# A helical minibinder against lamprey fatty acid binding protein 10b

The surface this binder covered on liver basic fatty acid binding protein 10b, from lampreys (Petromyzontidae), combined helices, strands and loops, with hydrophobic side chains lying among polar and charged ones. Nothing here was assayed: the structures and all effects on binding came from a model.

Target sequence: MAFNGKWKLISTDNYDEFMKICKFPDDVIAKGRDAVTETTIEQTGDKFVVKAVTNGKEVVNSFTLGQETSLTGTLGTSAKCIAVLEGGKLIYKVDKLTHTQEVKGDELIENVTAGNVTMIRKHKRVA

Starting binder sequence: SEEEEEKEELEEEFRDQFEIYKVLSIFFGADFARILVRAFLRLIELIRENADYVSEEFLEEAEELRDRMLRALEELQ

In silico complex, binder last:
């Protein structure tokens, strides 16, 4: 399964523009440029388990393609999401943002769009 | 009324911004956790500064979220 693996963030394009349109304060934007995380994705059929680890803290979410799920983040907040797989692209249907993921070789490419601004995050497979 | 319409518009803007931060916390919370906590707290401060323009129910909702964000900030240290 193409998404399976451990992924490390290696670049983020259009970060400042995206953060500004999402109305993050300037001091917050500055602190986020150096964020480091690893993400493990395990797909079994239509089921995904996504584990993200930053500074030893772990968040685990599970979802099934096509089924609405309430996903919970590190901060205890939640949002409803339906994820679908279309032409190898994983599309997260959530309110207010467009979020997609696609694997190209050893890279996982994320497109996150708010308004007319798209941030592109690239991850490298490390396992 | 005109005042009630103004409150609804501002409250909706705050709610939309909350939703953006919530979605980001789901997908990027592990790498953006400290940033998002500060963003939530900043937004809640703006809501409190505009308490006359939001419903009492929304202000209470914001205060509950504030308590959660402060606890999250302690855990991220």
């Amino acid at each position: 399964m193409a998404f399976n693996g451990k992924w490390k963030l290696i670049s983020t394009d259009n970060y400042d523009e995206f953060m500004k349109i999402c109305k993050f304060p300037d001091d917050v934007i500055a602190k986020g440029r150096d964020a480091v995380t690893e993400t493990t994705i395990e797909q079994t059929g239509d089921k995904f388990v996504v584990k993200a680890v930053t500074n030893g803290k772990e968040v685990v979410n599970s979802f099934t393609l096509g089924q609405e799920t309430s996903l919970t983040g590190t901060l205890g907040t939640s949002a409803k999401c339906i994820a679908v797989l279309e032409g190898g692209k994983l599309i997260y249907k959530v309110d207010k943002l467009t979020h997609t993921q696609e694997v190209k070789g050893d890279e996982l490419i994320e497109n996150v769009t708010a308004g007319n601004v798209t941030m592109i995050r690239k991850h490298k497979r490390v396992a | 009324s005109e005042e009630e319409e103004e409150k609804e518009e501002l409250e909706e803007e705050f709610r939309d911004q909350f939703e953006i931060y919530k979605v980001l916390s789901i997908f990027f919370g592990a790498d953006f956790a400290r940033i998002l906590v500060r963003a939530f707290l900043r937004l809640i401060e703006l809501i409190r500064e505009n308490a006359d323009y939001v419903s009492e129910e929304f202000l209470e909702e914001a205060e509950e979220l504030r308590d959660r964000m402060l606890r999250a900030l302690e855990e991220l240290q």

The 77-residue binder made most of its contacts through its first helix, with a few from the second. Each variant was built on the best design so far, called the template, and compared with it.

## I26→V

Binder I26 lay against target L71, T72 and S78. With I26→V in place, predicted binding rose. Valine kept those neighbours and added target A79, while binder D31 gained a hydrogen bond to target T54 and binder F40 reached target T77. Removing a methyl group probably let the helix settle more closely. This variant became the template.

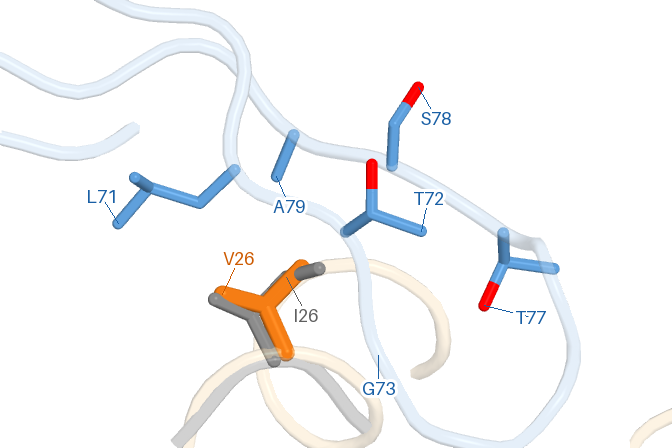
I26→V, with the old side chain in gray, the new one in orange and target residues, including L71, T72, S78 and A79, in blue. The close-ups each come from a single predicted structure, whose polar contacts are dashed; only those that persist from model to model count as bonds in the text.

## V26→T/F28→W

Binder V26 touched target L71, T72, S78 and A79, and binder F28 met target H99, V112 and R121. If tested, V26→T/F28→W would be expected to come out behind the template. Threonine kept only L71 and A79, and tryptophan left H99 and V112 for target F18 and M119, retaining R121. Either the added hydroxyl or the larger ring could have been responsible. Both changes were dropped.

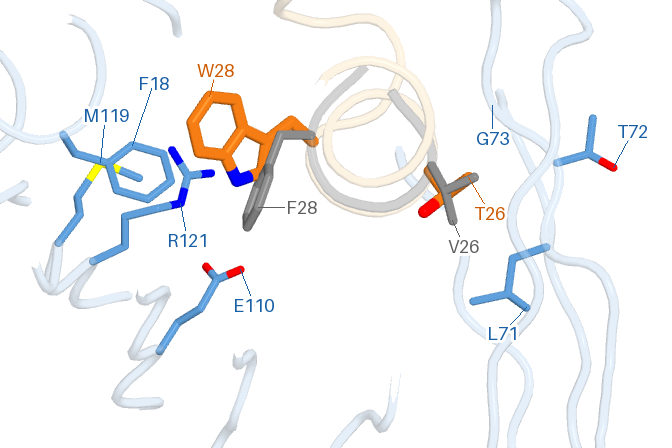
V26→T/F28→W among target F18, L71, T72, M119 and R121.

## F27→H/L36→T

Binder F27 sat among target L71, Y92, V94 and H99, and binder L36 rested on target F24. As a result of F27→H/L36→T, predicted affinity fell. Histidine exchanged H99 for target C81, threonine still touched F24, and binder F32 lost target Y15. Both changes put polar groups against largely hydrophobic surfaces, a plausible cost that could not be assigned to either alone. The template stayed.

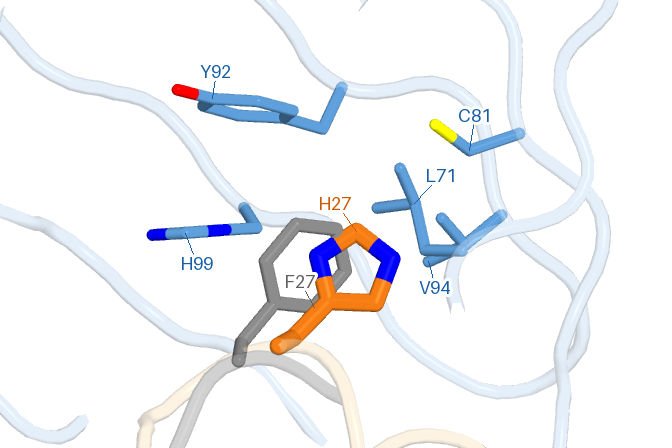
F27→H beside target L71, C81, Y92, V94 and H99.

## A30→K/R38→I

The backbone of binder A30 hydrogen-bonded to target T54, while binder R38 touched target V28 and lay near the like charge of target K31. The A30→K/R38→I variant was predicted to be about as able to bind as the template. Lysine leaned on T54 without the backbone bond, and isoleucine kept V28 while removing the charge pairing. The effects may have been small or may have cancelled. Neither change was kept.

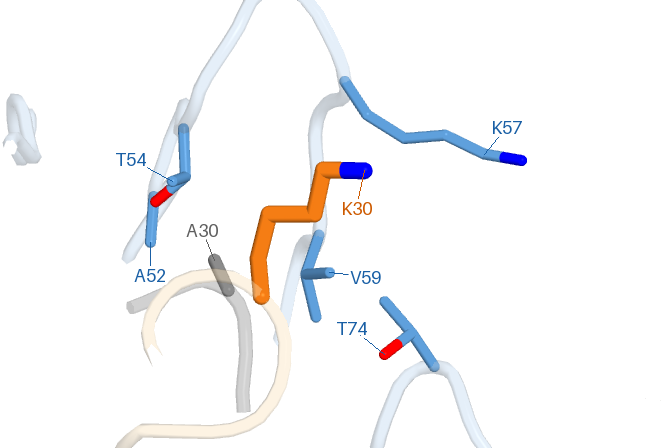
A30→K near target A52, T54, K57 and T74.

## F40→H

Binder F40 covered L75 and T77 at a loop of the target. Set against the template, F40→H bound more weakly in the model. Histidine only grazed L75, and the bond from binder D31 to target T54 disappeared. The smaller, more polar ring was probably a poor cover for the leucine, and phenylalanine was retained.

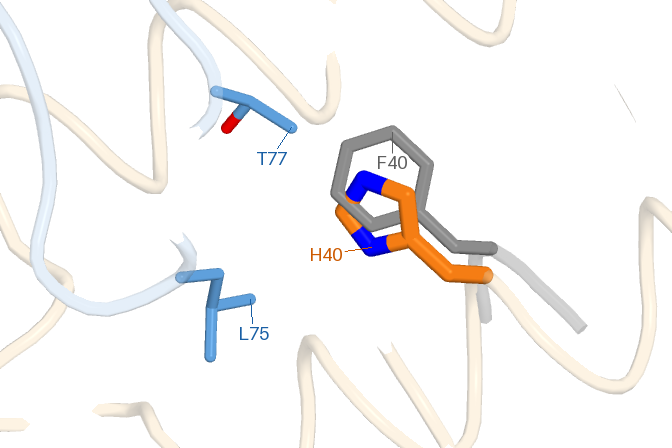
F40→H next to target L75 and T77.

## E19→Y/F28→H

Binder E19 touched target D95 and K96, placing its negative charge close to the aspartate's, and binder F28 contacted target H99, V112 and R121. With E19→Y/F28→H in place, computed binding fell. Tyrosine hydrogen-bonded to the D95 backbone. Histidine bonded to R121 and touched target E110 but gave up H99 and V112, and binder V23 lost target V94. The new polar contacts may not have repaid the lost hydrophobic ones, though neither change was tried alone. The pair was discarded.

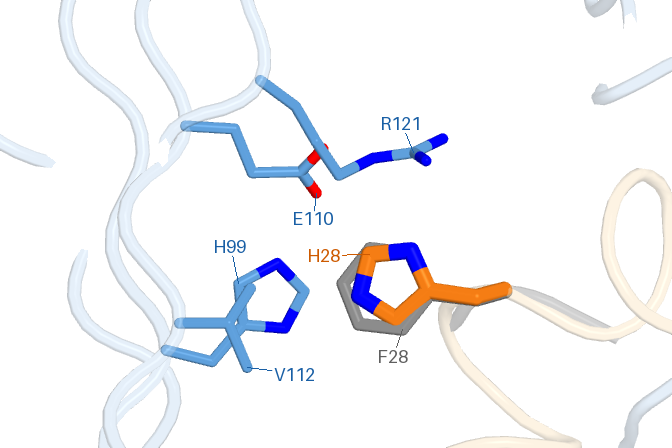
F28→H among target H99, E110, V112 and R121.

## S25→D

Binder S25 hydrogen-bonded to target T77. If tested, S25→D would be expected to come out far ahead of the template. Aspartate kept that bond, nestled against target G73 and L75, and hydrogen-bonded to the backbone of target T74, L75 and T77. The backbone of binder A30 also bonded to T74, although binder D31 lost its bond to target T54.

A carboxylate can accept hydrogen bonds from several backbone NH groups where a loop points them inward, which a serine hydroxyl does much less well. That likely explained the gain, and the variant became the template.

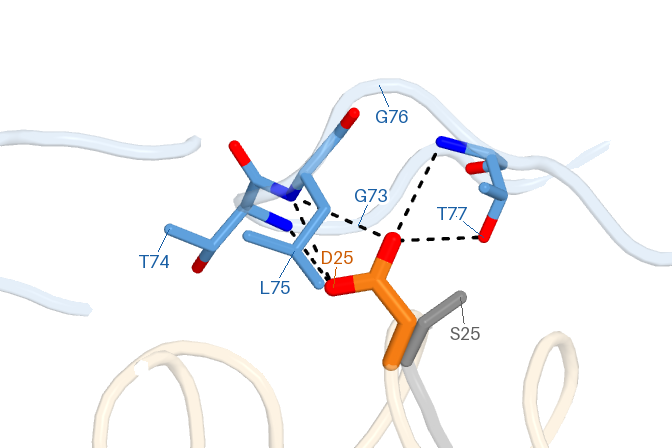
S25→D at the target segment G73, T74, L75, G76 and T77.

## D16→S

Binder D16 lay against target K96 and formed a salt bridge with it. Predicted affinity was neither gained nor lost through D16→S. Serine hydrogen-bonded to the same lysine, and binder A30 and D31 picked up contacts with target T37. A neutral polar partner seemed adequate for K96, but the template kept its aspartate.

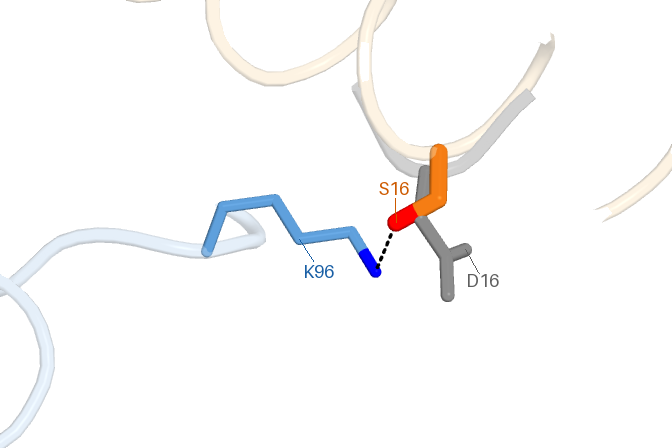
D16→S beside target K96.

## R68→S

R68, on the binder's second helix, touched target G76. The R68→S variant was modelled as just as able to bind. Serine made no lasting contact with the target, which suggested that the arginine's touch on the loop had contributed little. The change was not carried forward.

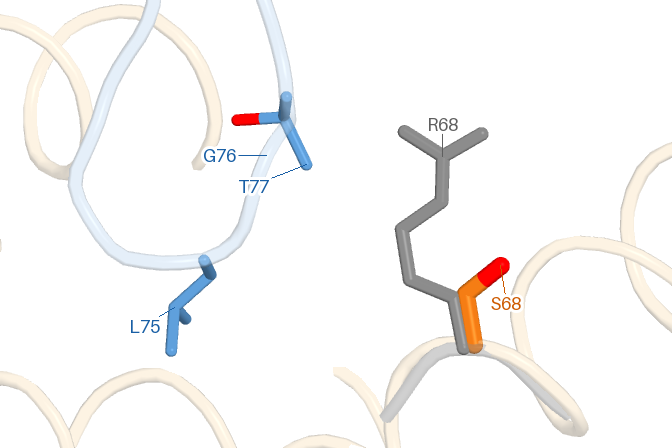
R68→S near target L75, G76 and T77.

## F28→Y/R34→F

Binder F28 contacted target H99, V112 and R121, whereas binder R34 had no stable partner on the target. In the prediction, F28→Y/R34→F and the template bound about equally. Tyrosine preserved the old contacts and added a hydrogen bond to H99, and the new phenylalanine stayed unengaged. Unlike tryptophan and histidine, tyrosine retained the six-membered ring's fit, though burying its hydroxyl may have offset the bond. The template was unchanged.

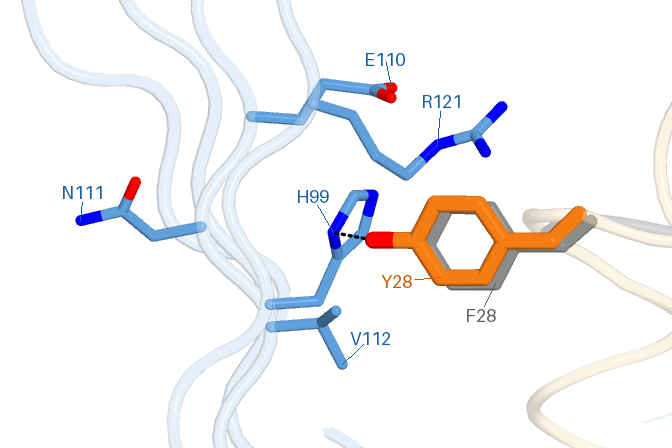
F28→Y among target H99, E110, V112 and R121.

## Y21→L

Binder Y21 rested on target F24 and hydrogen-bonded to the backbone of target K23. With Y21→L in place, predicted binding stayed level. Leucine kept F24 but could not make the bond, and binder Q17 lost its contacts with target C22 and K23. Hydrophobic cover for F24 apparently mattered more than these polar links. Tyrosine remained in the template.

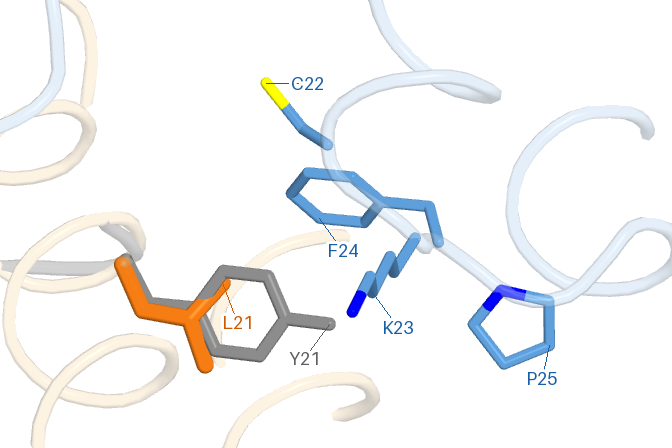
Y21→L beside target C22, K23, F24 and P25.

## F18→I/F32→L

Binder F18 had no persistent target contact, and binder F32 lay among target Y15, M19 and M119. If tested, F18→I/F32→L would be expected to finish ahead of the template. Isoleucine also stayed clear of the target. Leucine kept Y15 and traded the methionines for target R33, while binder D31 lost a hydrogen bond to target T37. The contacts did not readily explain the gain: leucine may have fitted more easily, or isoleucine may have acted through the binder's fold. Both changes entered the template.

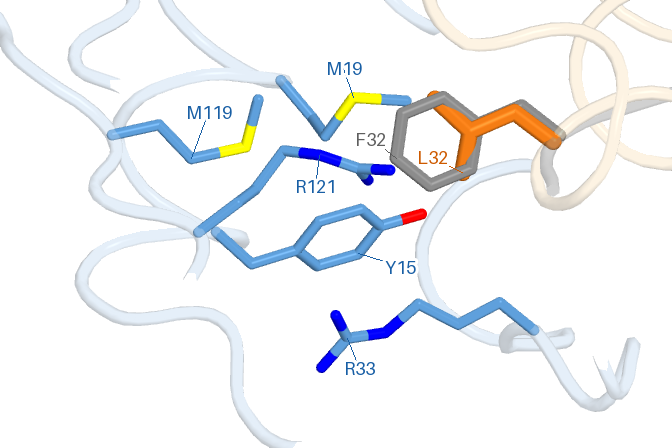
F32→L among target Y15, M19, R33 and M119.

## A39→W

Binder A39 touched target F24. As a result of A39→W, the model predicted a loss of affinity. Tryptophan reached target P25 as well as F24, and some contacts appeared elsewhere, but binder Y21 lost its bond to the target K23 backbone and binder R38 came away from target V28 and K31. The bulky ring probably pushed this part of the interface out of position. Alanine was retained.

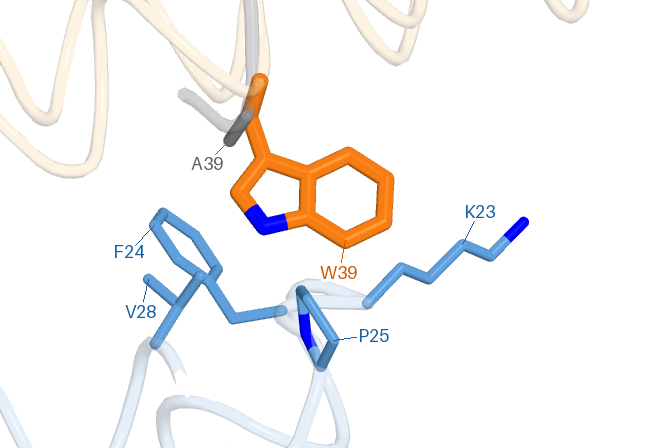
A39→W beside target K23, F24, P25 and V28.

## I35→V

Binder I35 met target F24, V28, G32 and R33. The I35→V variant was predicted to leave the binder's ability to bind about the same. Valine kept only F24, suggesting that the isoleucine's further reach added little. The template kept isoleucine.

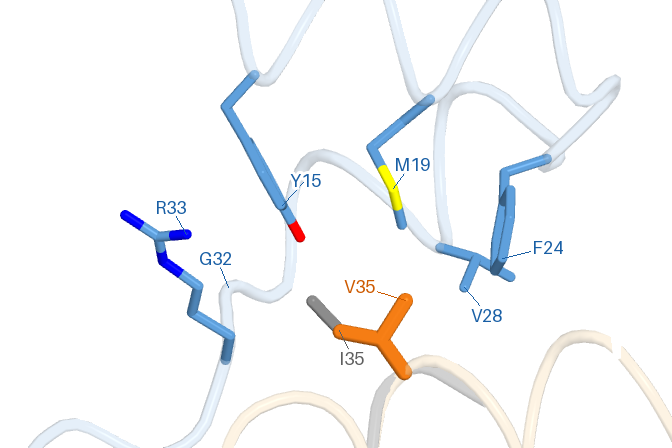
I35→V among target F24, V28, G32 and R33.

## V26→F/L32→M

Binder V26 fitted against target L71, T72, S78 and A79, and binder L32 against target Y15 and R33. Compared with the template, V26→F/L32→M bound far more weakly in the model. Phenylalanine kept only L71 and turned toward target N61 and Y92. Methionine exchanged its predecessor's partners for target M19, and binder E19 lost target D95 and K96. Crowding at position 26 would agree with the earlier preference for valine over isoleucine, but the methionine's share was unknown. Neither change was kept.

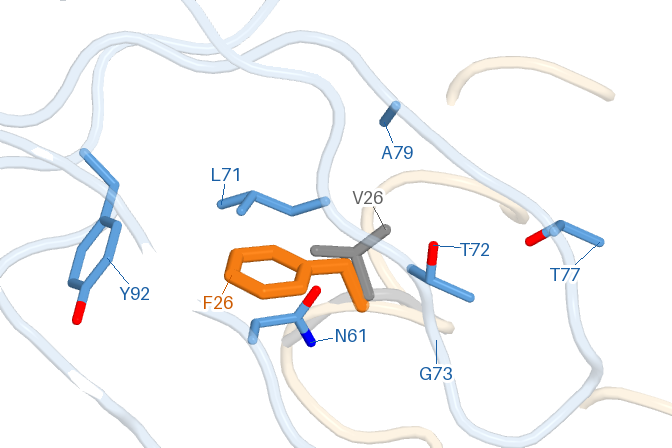
V26→F among target N61, L71, T72, A79 and Y92.

## R38→E

Binder R38 touched target V28 and K31, bringing positive charges together. With R38→E in place, predicted binding held level. Glutamate kept both contacts and formed a salt bridge with K31, but now lay near the negative target D27. One repulsion may simply have replaced another, and the level result with isoleucine also suggested little preference for charge here. The template stayed.

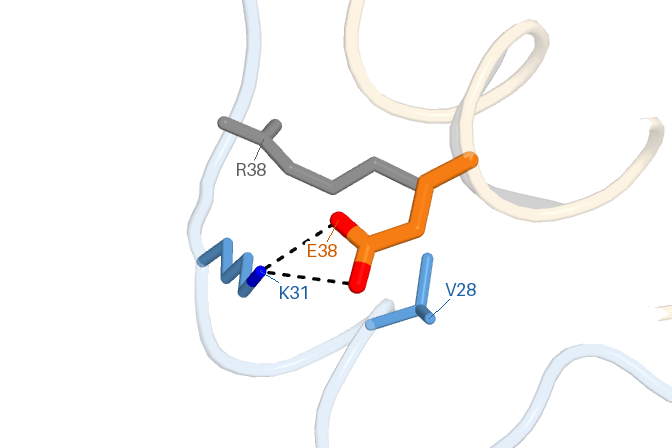
R38→E beside target V28 and K31.

## The resulting design

The best design carried F18→I/S25→D/I26→V/F32→L. It was predicted to bind far better than the starting binder, with a confidently modelled interface.

Final binder sequence: SEEEEEKEELEEEFRDQIEIYKVLDVFFGADLARILVRAFLRLIELIRENADYVSEEFLEEAEELRDRMLRALEELQ

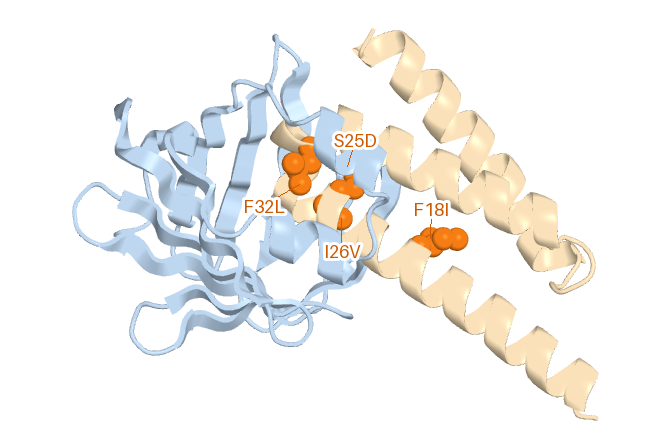
The final complex, with the target pale blue, the binder pale orange and side chains that differ from the start as orange spheres.

## What this target wants from a binder

Above all, the predictions favored engaging the target's G73–T77 segment from several sides: aspartate at binder position 25 for the backbone, a small hydrophobic valine at 26 against target L71 and A79, and phenylalanine at 40 over target L75.

They also favored keeping the aromatic core, with binder F27 against target L71, Y92 and V94, and phenylalanine or tyrosine at 28 against target H99, V112 and R121. Leucine at 32 suited the area around target Y15, although its benefit was never separated from F18→I. Target F24 was covered by binder positions 21, 24, 35, 36 and 39, where leucine at 21 and valine at 35 sufficed and alanine was preferred to tryptophan at 39.

The predictions argued against histidine at 40 and, less certainly because the changes came in pairs, against bulk at 26 or 28 and against threonine or histidine at 26, 27, 28 and 36. Binder positions 16, 38 and 68 tolerated the changes tried, and neither making nor breaking a salt bridge at 38 or 16 shifted predicted binding appreciably. The model favored side chains sized to their sites, with a charged group placed where the target's backbone could receive it.